Interviewer: The target is Autophagy-related protein 8, with this sequence: MSSFKSEYPFEKRKAESERICSQFENRVPVICERAEKSDIPEVDRRKYLVPADLTVGQFVYVIRRRIKLPAEKAIFIFVNDTLPPTAALMFAVYQEHKDKDGFLYVKYSGENTFGSEENQ

The starting nanobody, numbered sequentially along its chain like the target, is: QVQLVESGGGLVQAGGSLRLSCAVSGRTFSDYAFGWFRQAPGKEREFVAGIDSSFDDTYVADSAKGRFTISRDNAKNSVYLQMDSLKPEDTALYYCAADARGGGWFPDEAGAYDYWGQGTQVTVSS

Co-folded model of the target and the binder:
């Protein structure tokens, strides 16, 4: 479960997503948090209002910059526990996977096996 | 409409602490996100810390991380910047800024802030 979702009531989250989307057309509201138990650095902020035509790969680069990840270290993003295609637009990911509160929830990890190791 | 007045600056020795205050007048303080920026002579204005409106999430620039803390007091319509372990390179004019529309989604972008204070000088001697 997202830390952001557990910290705030649904109605507060929905009100904010609706407000910010009404003010910034052509952007999608994203909550990006580190996956549990990953040793990759934590982002300095979790709320992102990304251009709708930004690709998933470009968004990954934004996160790399925020956590100052060395170029040799891997990073992966997950939406609903799956890796979205790097060439996909964030708008398309948002439309398919947005939460009922209006945010797109994204996890990032240094490992390409998000959720798999927890099924032992 | 909205006025921001910074105070609490001054001269302090390296390693010392200061607490800056930003008094905010006008309506709807609780709806605004706030940021602190600073500008040293000959340099571009840079982000120091921010606090959003809806969730009170805070953001601190790498140069200040672990040393500076932003907070807000909705009852007093005030924003604070607690500065600890001050260094000579922290010497600058410090500005409080308010983002009335964005809710803190662009905390480190000066262009996202609608209202600015006059600034308070912080001078850190070695």
């Amino acid at each position: 479960m997202s830390s952001f979702k557990s910290e705030y009531p649904f109605e507060k989250r929905k009100a904010e997503s609706e407000r910010i989307c009404s003010q910034f057309e052509n952007r999608v509201p994203v909550i990006c948090e580190r996956a549990e138990k990953s040793d990759i650095p934590e982002v300095d902020r979790r709320k992102y209002l990304v251009p709708a035509d930004l690709t998933v790969g470009q968004f990954v680069y934004v996160i790399r910059r925020r956590i100052k990840l060395p170029a040799e270290k891997a990073i992966f993003i997950f939406v609903n526990d799956t890796l979205p295609p790097t060439a996909a637009l964030m708008f398309a990911v948002y439309q398919e996977h947005k939460d009922k509160d209006g945010f797109l929830y994204v996890k990032y990890s240094g490992e390409n096996t998000f959720g798999s190791e927890e099924n032992q | 409409q909205v006025q921001l007045v910074e105070s609490g600056g001054g001269l302090v020795q390296a390693g010392g602490s200061l607490r800056l205050s930003c008094a905010v007048s006008g309506r709807t303080f609780s709806d605004y996100a706030f940021g602190w920026f600073r500008q040293a002579p000959g340099k571009e204005r840079e982000f120091v810390a921010g606090i959003d409106s809806s969730f009170d999430d805070t953001y601190v620039a790498d140069s200040a991380k672990g040393r500076f803390t932003i907070s807000r007091d909705n009852a007093k319509n005030s924003v604070y910047l607690q500065m600890d372990s001050l260094k000579p390179e922290d010497t600058a004019l410090y500005y409080c800024a308010a983002d009335a529309r964005g809710g803190g989604w662009f905390p480190d972008e000066a262009g996202a802030y609608d209202y600015w204070g006059q600034g308070t000088q912080v001078t850190v001697s070695s």

Designer: All structures and binding effects here are inferred by computation, not observed in experiments.

Interviewer: What does Y59W do in the binder's CDR2?

Designer: Computed binding goes down. Tyrosine rests against the target's R45. Tryptophan keeps that contact, leans on the neighboring D44 and hydrogen bonds to its backbone, but the pose shifts. Despite new contacts elsewhere, the binder's W105 loses the target's E16 and I20, which may outweigh the gains. The starting design remains the reference for comparison.

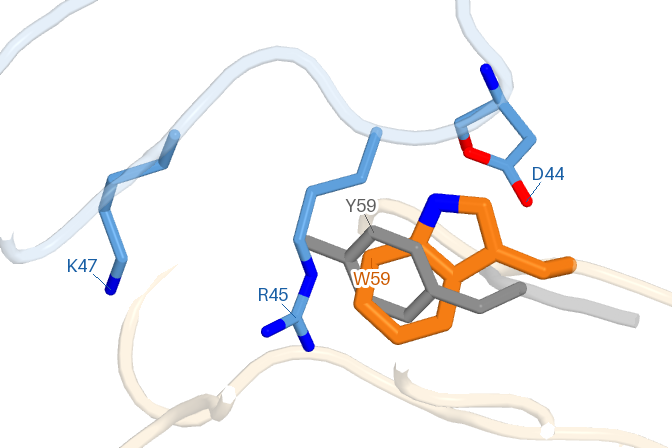
Y59W beside target D44, R45 and K47, with the old side chain gray, the new one orange and target residues blue. Only one of the repeated predictions is pictured each time, with dashes for its possible hydrogen bonds; the text goes by what most predictions agree on, which may be fewer bonds.

Interviewer: And F106I, in CDR3?

Designer: It is predicted to impair binding. Phenylalanine lies against the target's F24, R27 and L49, whereas isoleucine finds no lasting contact. The binder's W105 also loses its backbone hydrogen bond to target R45. Isoleucine branches close to the backbone, which may be awkward here.

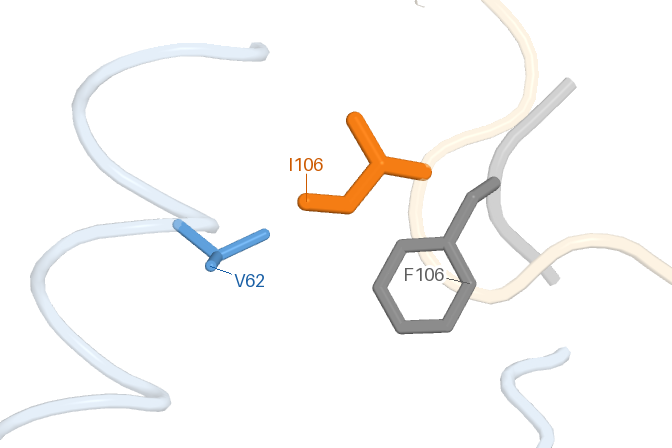
F106I with target V62, the old binder superimposed on the new pose.

Interviewer: What about R101N, in the same loop?

Designer: The ranking is essentially unchanged, and the reference stays. Both residues hydrogen bond to the target's R19 through their backbone, so the side chain probably matters little.

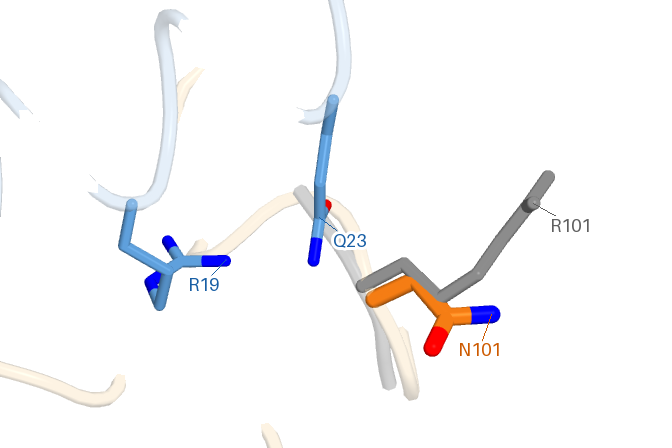
R101N near target R19 and Q23.

Interviewer: How does F106L fare?

Designer: It ranks higher and becomes the reference. Leucine keeps phenylalanine's contacts with target F24, R27 and L49, perhaps because it branches farther out than isoleucine. The gain itself isn't explained by the contacts, since the binder loses hydrogen bonds from D57 to target Y8 and from W105 to target R45.

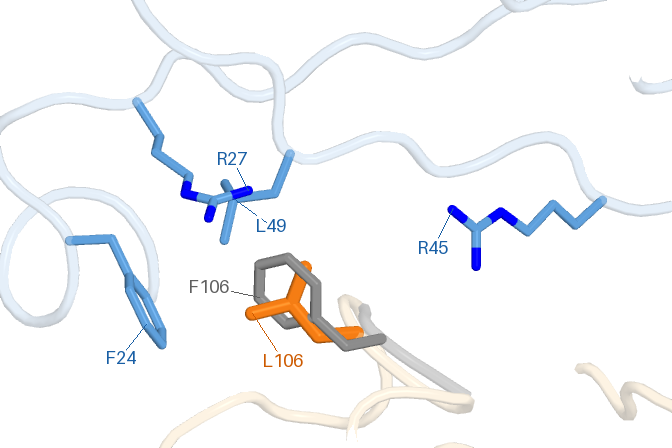
F106L among target F24, R27, R45 and L49.

Interviewer: What happens with F55E, in CDR2?

Designer: Computed binding drops sharply. Phenylalanine nestles among the target's F4, Y8, K12, E16 and K47, with a backbone hydrogen bond to Y8. Glutamate holds none of these, and the binder sits in a different pose. Despite its lysines, this patch seems to need a nonpolar partner for its rings and the carbon stretches of its charged side chains.

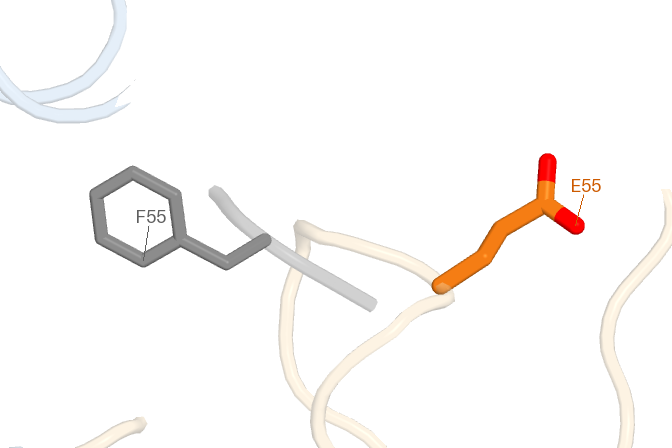
F55E, the old binder superimposed on the new pose, with no target residue near enough to draw.

Interviewer: And D57E, nearby?

Designer: The calculation favors it, so it joins L106 in the reference. Aspartate forms a salt bridge with target R46. Glutamate keeps the bridge and, being a carbon longer, also lies against target Y8 and hydrogen bonds to it. That reach plausibly offsets approaching the target's like-charged E7. Elsewhere, binder Y59 gains a hydrogen bond to target K47 and binder D108 a salt bridge to target R66, while binder L106 slips off target F24.

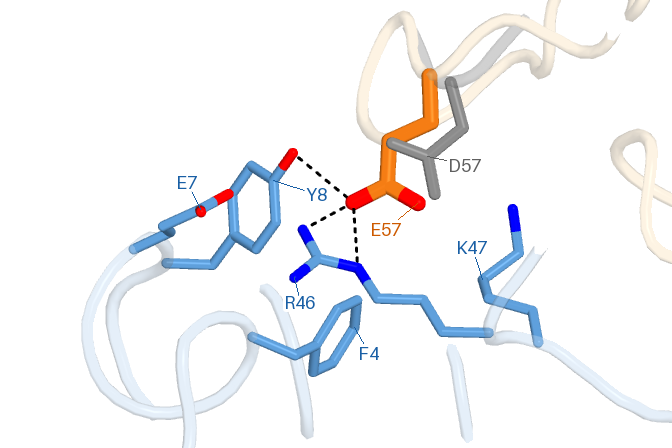
D57E with target F4, E7, Y8, R46 and K47.

Interviewer: What does Y59L do?

Designer: It is expected to give a weaker binder, so it is set aside. Leucine gives up tyrosine's contact with target R45 and its hydrogen bond to K47, touching D44 instead. As with tryptophan here, the pose shifts and binder W105 loses target E16 and I20, which may be the shared cost.

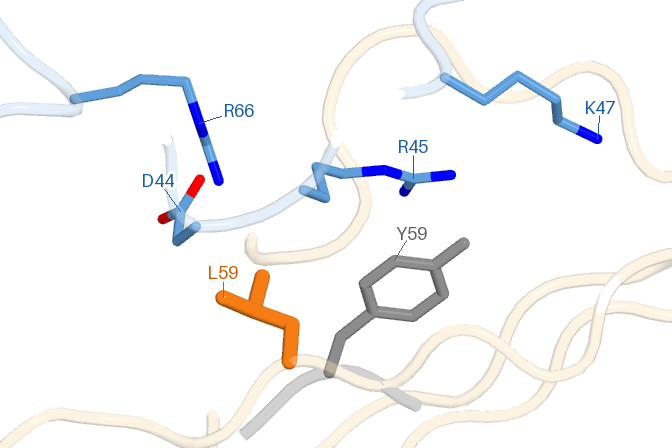
Y59L near target D44, R45, K47 and R66.

Interviewer: How about F55L?

Designer: It ranks far lower. Leucine still touches the target's F4 and Y8 and keeps the backbone hydrogen bond, but no longer reaches K12, E16 or K47. Being hydrophobic is apparently not enough without the breadth of a ring.

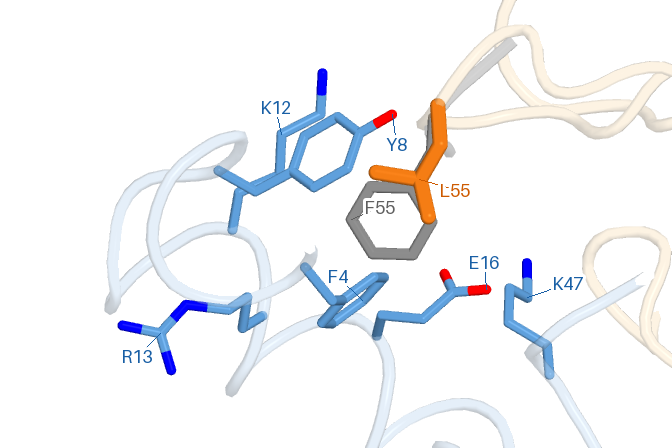
F55L with target F4, Y8, K12, R13, E16 and K47.

Interviewer: And F55Y?

Designer: Computed binding goes down, though less than with leucine. The ring still meets target F4, Y8, K12 and E16, and tyrosine adds a hydrogen bond to E16. However, the K47 contact and the backbone bond to Y8 disappear. Accommodating the hydroxyl may unseat the ring, so F55 stays.

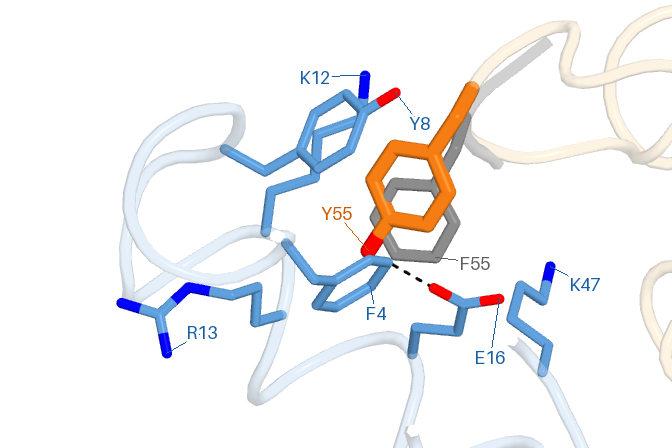
F55Y with target F4, Y8, K12, R13, E16 and K47.

Interviewer: What comes of D52E/F55L/G102T, spanning CDR2 and CDR3?

Designer: The calculation strongly disfavors this variant. E52 preserves aspartate's salt bridge with target K47, and T102 rests on target F24, which glycine only grazed. L55 retains just the target's F4 and Y8, and binder S54 loses its backbone bond to target K12. F55L alone could account for the drop, but the other edits can't be judged separately.

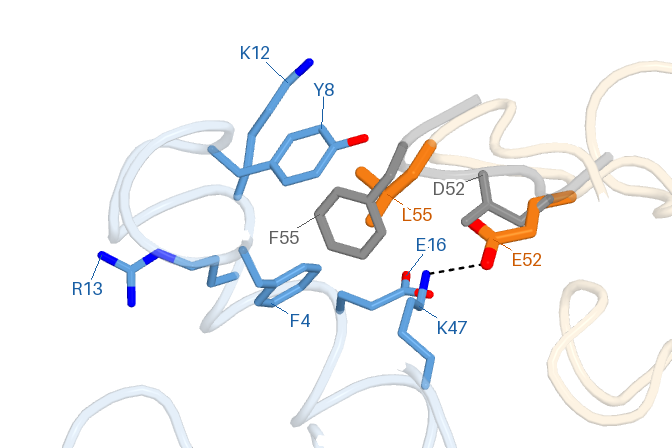
F55L and D52E with target F4, Y8, K12, R13, E16 and K47.

Interviewer: And F55E/Y59W/R101T?

Designer: It ranks much lower. No reliable pose emerges, so the new contacts are unknown. The variant removes the ring beside target F4 and Y8 and the tyrosine bonded to target K47. F55E and Y59W each lowered predicted binding alone, while the threonine's effect is unresolved.

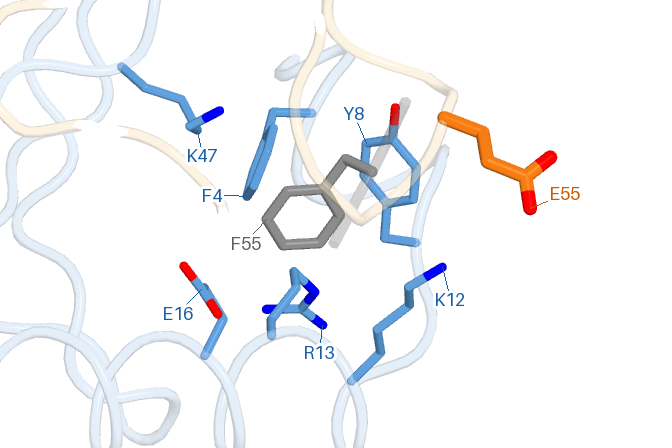
F55E with target F4, Y8, K12, R13, E16 and K47, the variant superimposed on the earlier pose.

Interviewer: What about W105L, in CDR3?

Designer: It is predicted to impair binding severely. Tryptophan fits among the target's I20, P29, K47, Y48, L49 and F103, and hydrogen bonds to E16. With leucine, the binder can't be placed with confidence. Leucine is smaller and lacks the indole NH, so it probably neither fills this largely hydrophobic pocket nor satisfies its polar partner.

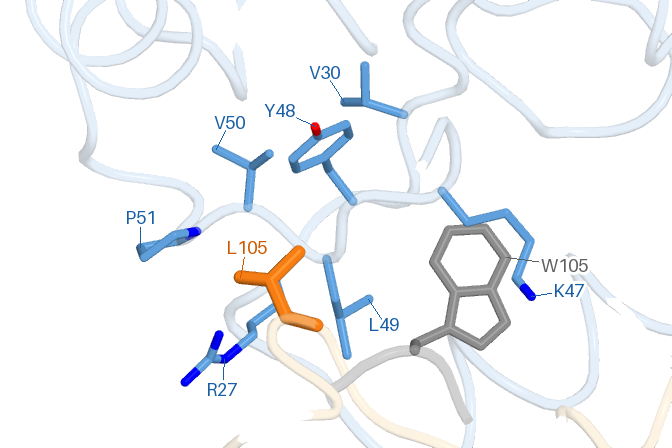
W105L with target R27, V30, K47, Y48, L49, V50 and P51, the variant superimposed on the earlier pose.

Interviewer: How does D52Y/Y59R/G104S fare?

Designer: Computed binding falls steeply, and the pose is uncertain. D52Y removes the acid paired with target K47, Y59R brings positive charge toward target R45 and K47, and G104S adds a side chain where glycine skims K47. A worse match to this basic patch is plausible, but no edit is isolated.

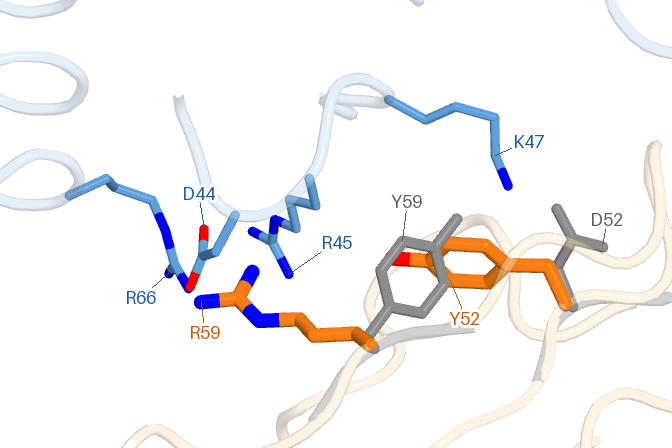
Y59R and D52Y with target D44, R45, K47 and R66, the variant superimposed on the earlier pose.

Interviewer: And F55P/E57K/Y59F?

Designer: A much weaker binder is expected, again without a trustworthy pose. Proline removes the aromatic ring and constrains the loop, lysine reverses the charge facing target R46, and phenylalanine lacks the hydroxyl for bonding to target K47. Any of these could contribute.

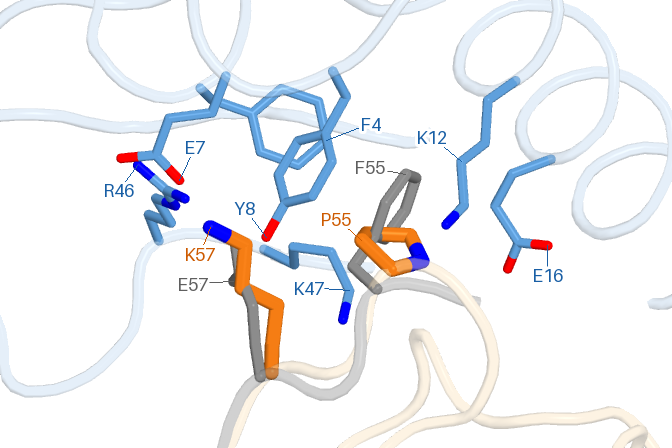
E57K and F55P with target F4, E7, Y8, K12, E16, R46 and K47, the variant superimposed on the earlier pose.

Interviewer: What does Y59L/G102S/L106F do?

Designer: Computed binding goes up, and this becomes the reference, with E57 retained. Where glycine only brushed the target, S102 touches F24 and makes a backbone hydrogen bond to R19. F106 spans target F24, R27 and L49, where leucine had kept only L49. L59 trades target R45 and K47 for D44, and binder W105 regains its backbone bond to target R45.

The CDR3 contacts may drive the gain, but the credit belongs to the combination. Earlier, Y59L alone ranked lower and leucine outranked phenylalanine at 106, so context appears to matter.

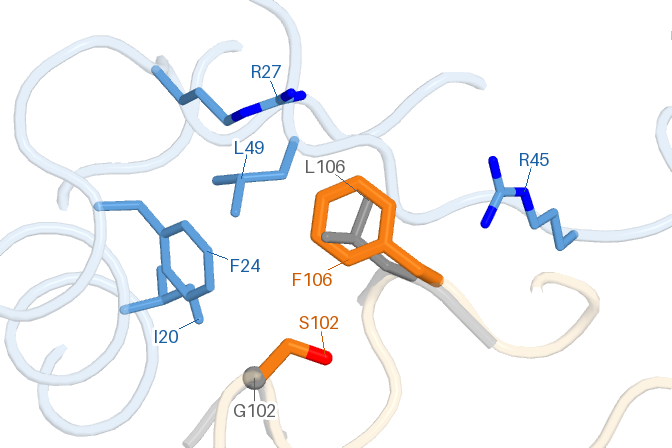
L106F and G102S with target I20, F24, R27, R45 and L49.

Interviewer: And L59Y/S102Y/F106V?

Designer: That variant is heavily disfavored by the calculation. Y59 moves from target D44 back to R45. Y102 loses serine's bond to target R19 and only grazes I20, F24 and L49. V106 makes a backbone bond to target R45 but abandons F24, R27 and L49. Valine branches early, like isoleucine, and may fit poorly for the same reason, though the edits' shares are unknown.

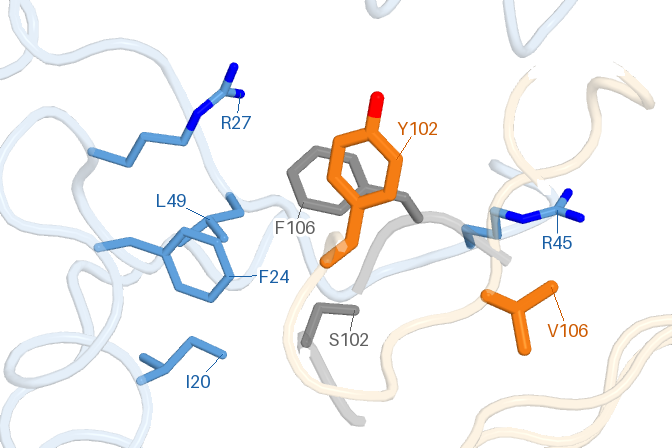
S102Y and F106V with target I20, F24, R27, R45 and L49.

Interviewer: What about S102I?

Designer: It ranks far below the reference. Serine sits against target R19 and F24, while isoleucine yields no dependable pose. A bulkier, branched side chain may crowd this spot or disturb the glycine-rich loop leading to the binder's W105.

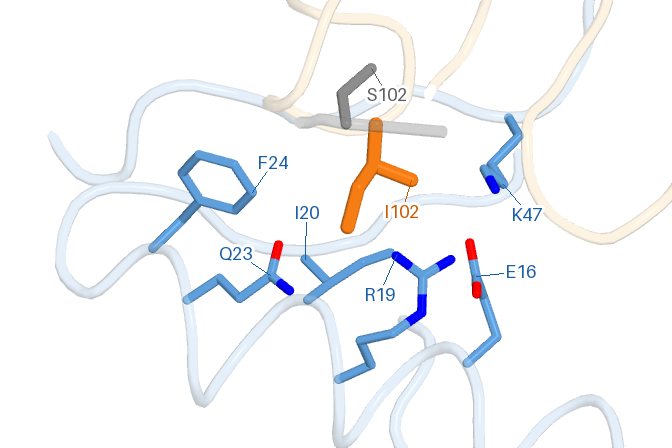
S102I with target E16, R19, I20, Q23, F24 and K47.

Interviewer: And F55G?

Designer: Computed binding goes down a long way, and the binder's placement is unresolved. Glycine leaves no side chain to meet target F4, Y8, K12, E16 and K47, and it may loosen CDR2 as well.

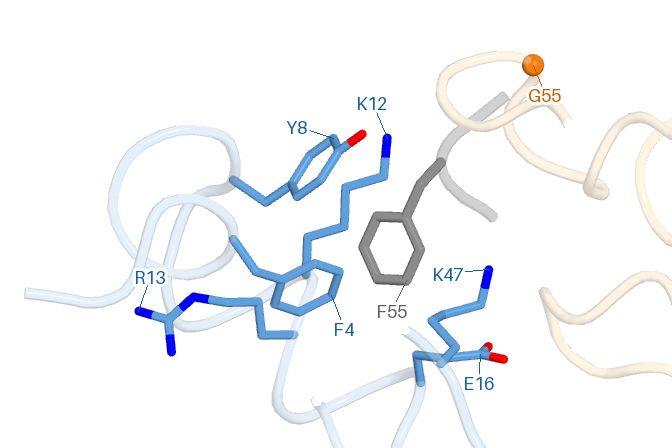
F55G with target F4, Y8, K12, R13, E16 and K47, the variant superimposed on the earlier pose.

Interviewer: Which design is best overall?

Designer: The one carrying D57E/Y59L/G102S, with position 106 back at its original phenylalanine. It ranks far above the start, and its interface is predicted with confidence. Its sequence is: QVQLVESGGGLVQAGGSLRLSCAVSGRTFSDYAFGWFRQAPGKEREFVAGIDSSFDETLVADSAKGRFTISRDNAKNSVYLQMDSLKPEDTALYYCAADARSGGWFPDEAGAYDYWGQGTQVTVSS

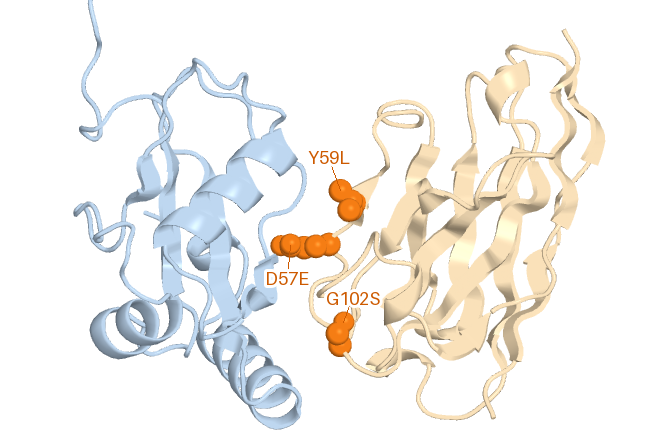
The whole final complex, with the target pale blue, the binder pale orange and side chains that differ from the start as orange spheres.

Interviewer: What does this target want from a binder?

Designer: The predictions favor two aromatic anchors: binder F55 against the target's F4, Y8, K12, E16 and K47, and binder W105 in the pocket around target I20, P29, Y48, L49 and F103. Beside them, position 106 suits phenylalanine or leucine, depending on context, to cover target F24, R27 and L49.

Around these anchors, the favored design sets acids against the target's basic residues: binder D52 with K47, D62 with K68, D108 with R66, and E57 with R46. At 57, glutamate ranks above aspartate, probably because it also reaches target Y8. Binder position 102 seems to need something small, such as serine, while 101 tolerates asparagine. Leucine at 59 is supported only alongside S102 and F106.

The calculations argue against shrinking either anchor, adding a charge or hydroxyl at 55, or placing tryptophan at 59, bulk at 102 or an early-branching side chain at 106. More tentatively, since those edits came in groups, they discourage positive charge facing the target's R45, R46 and K47.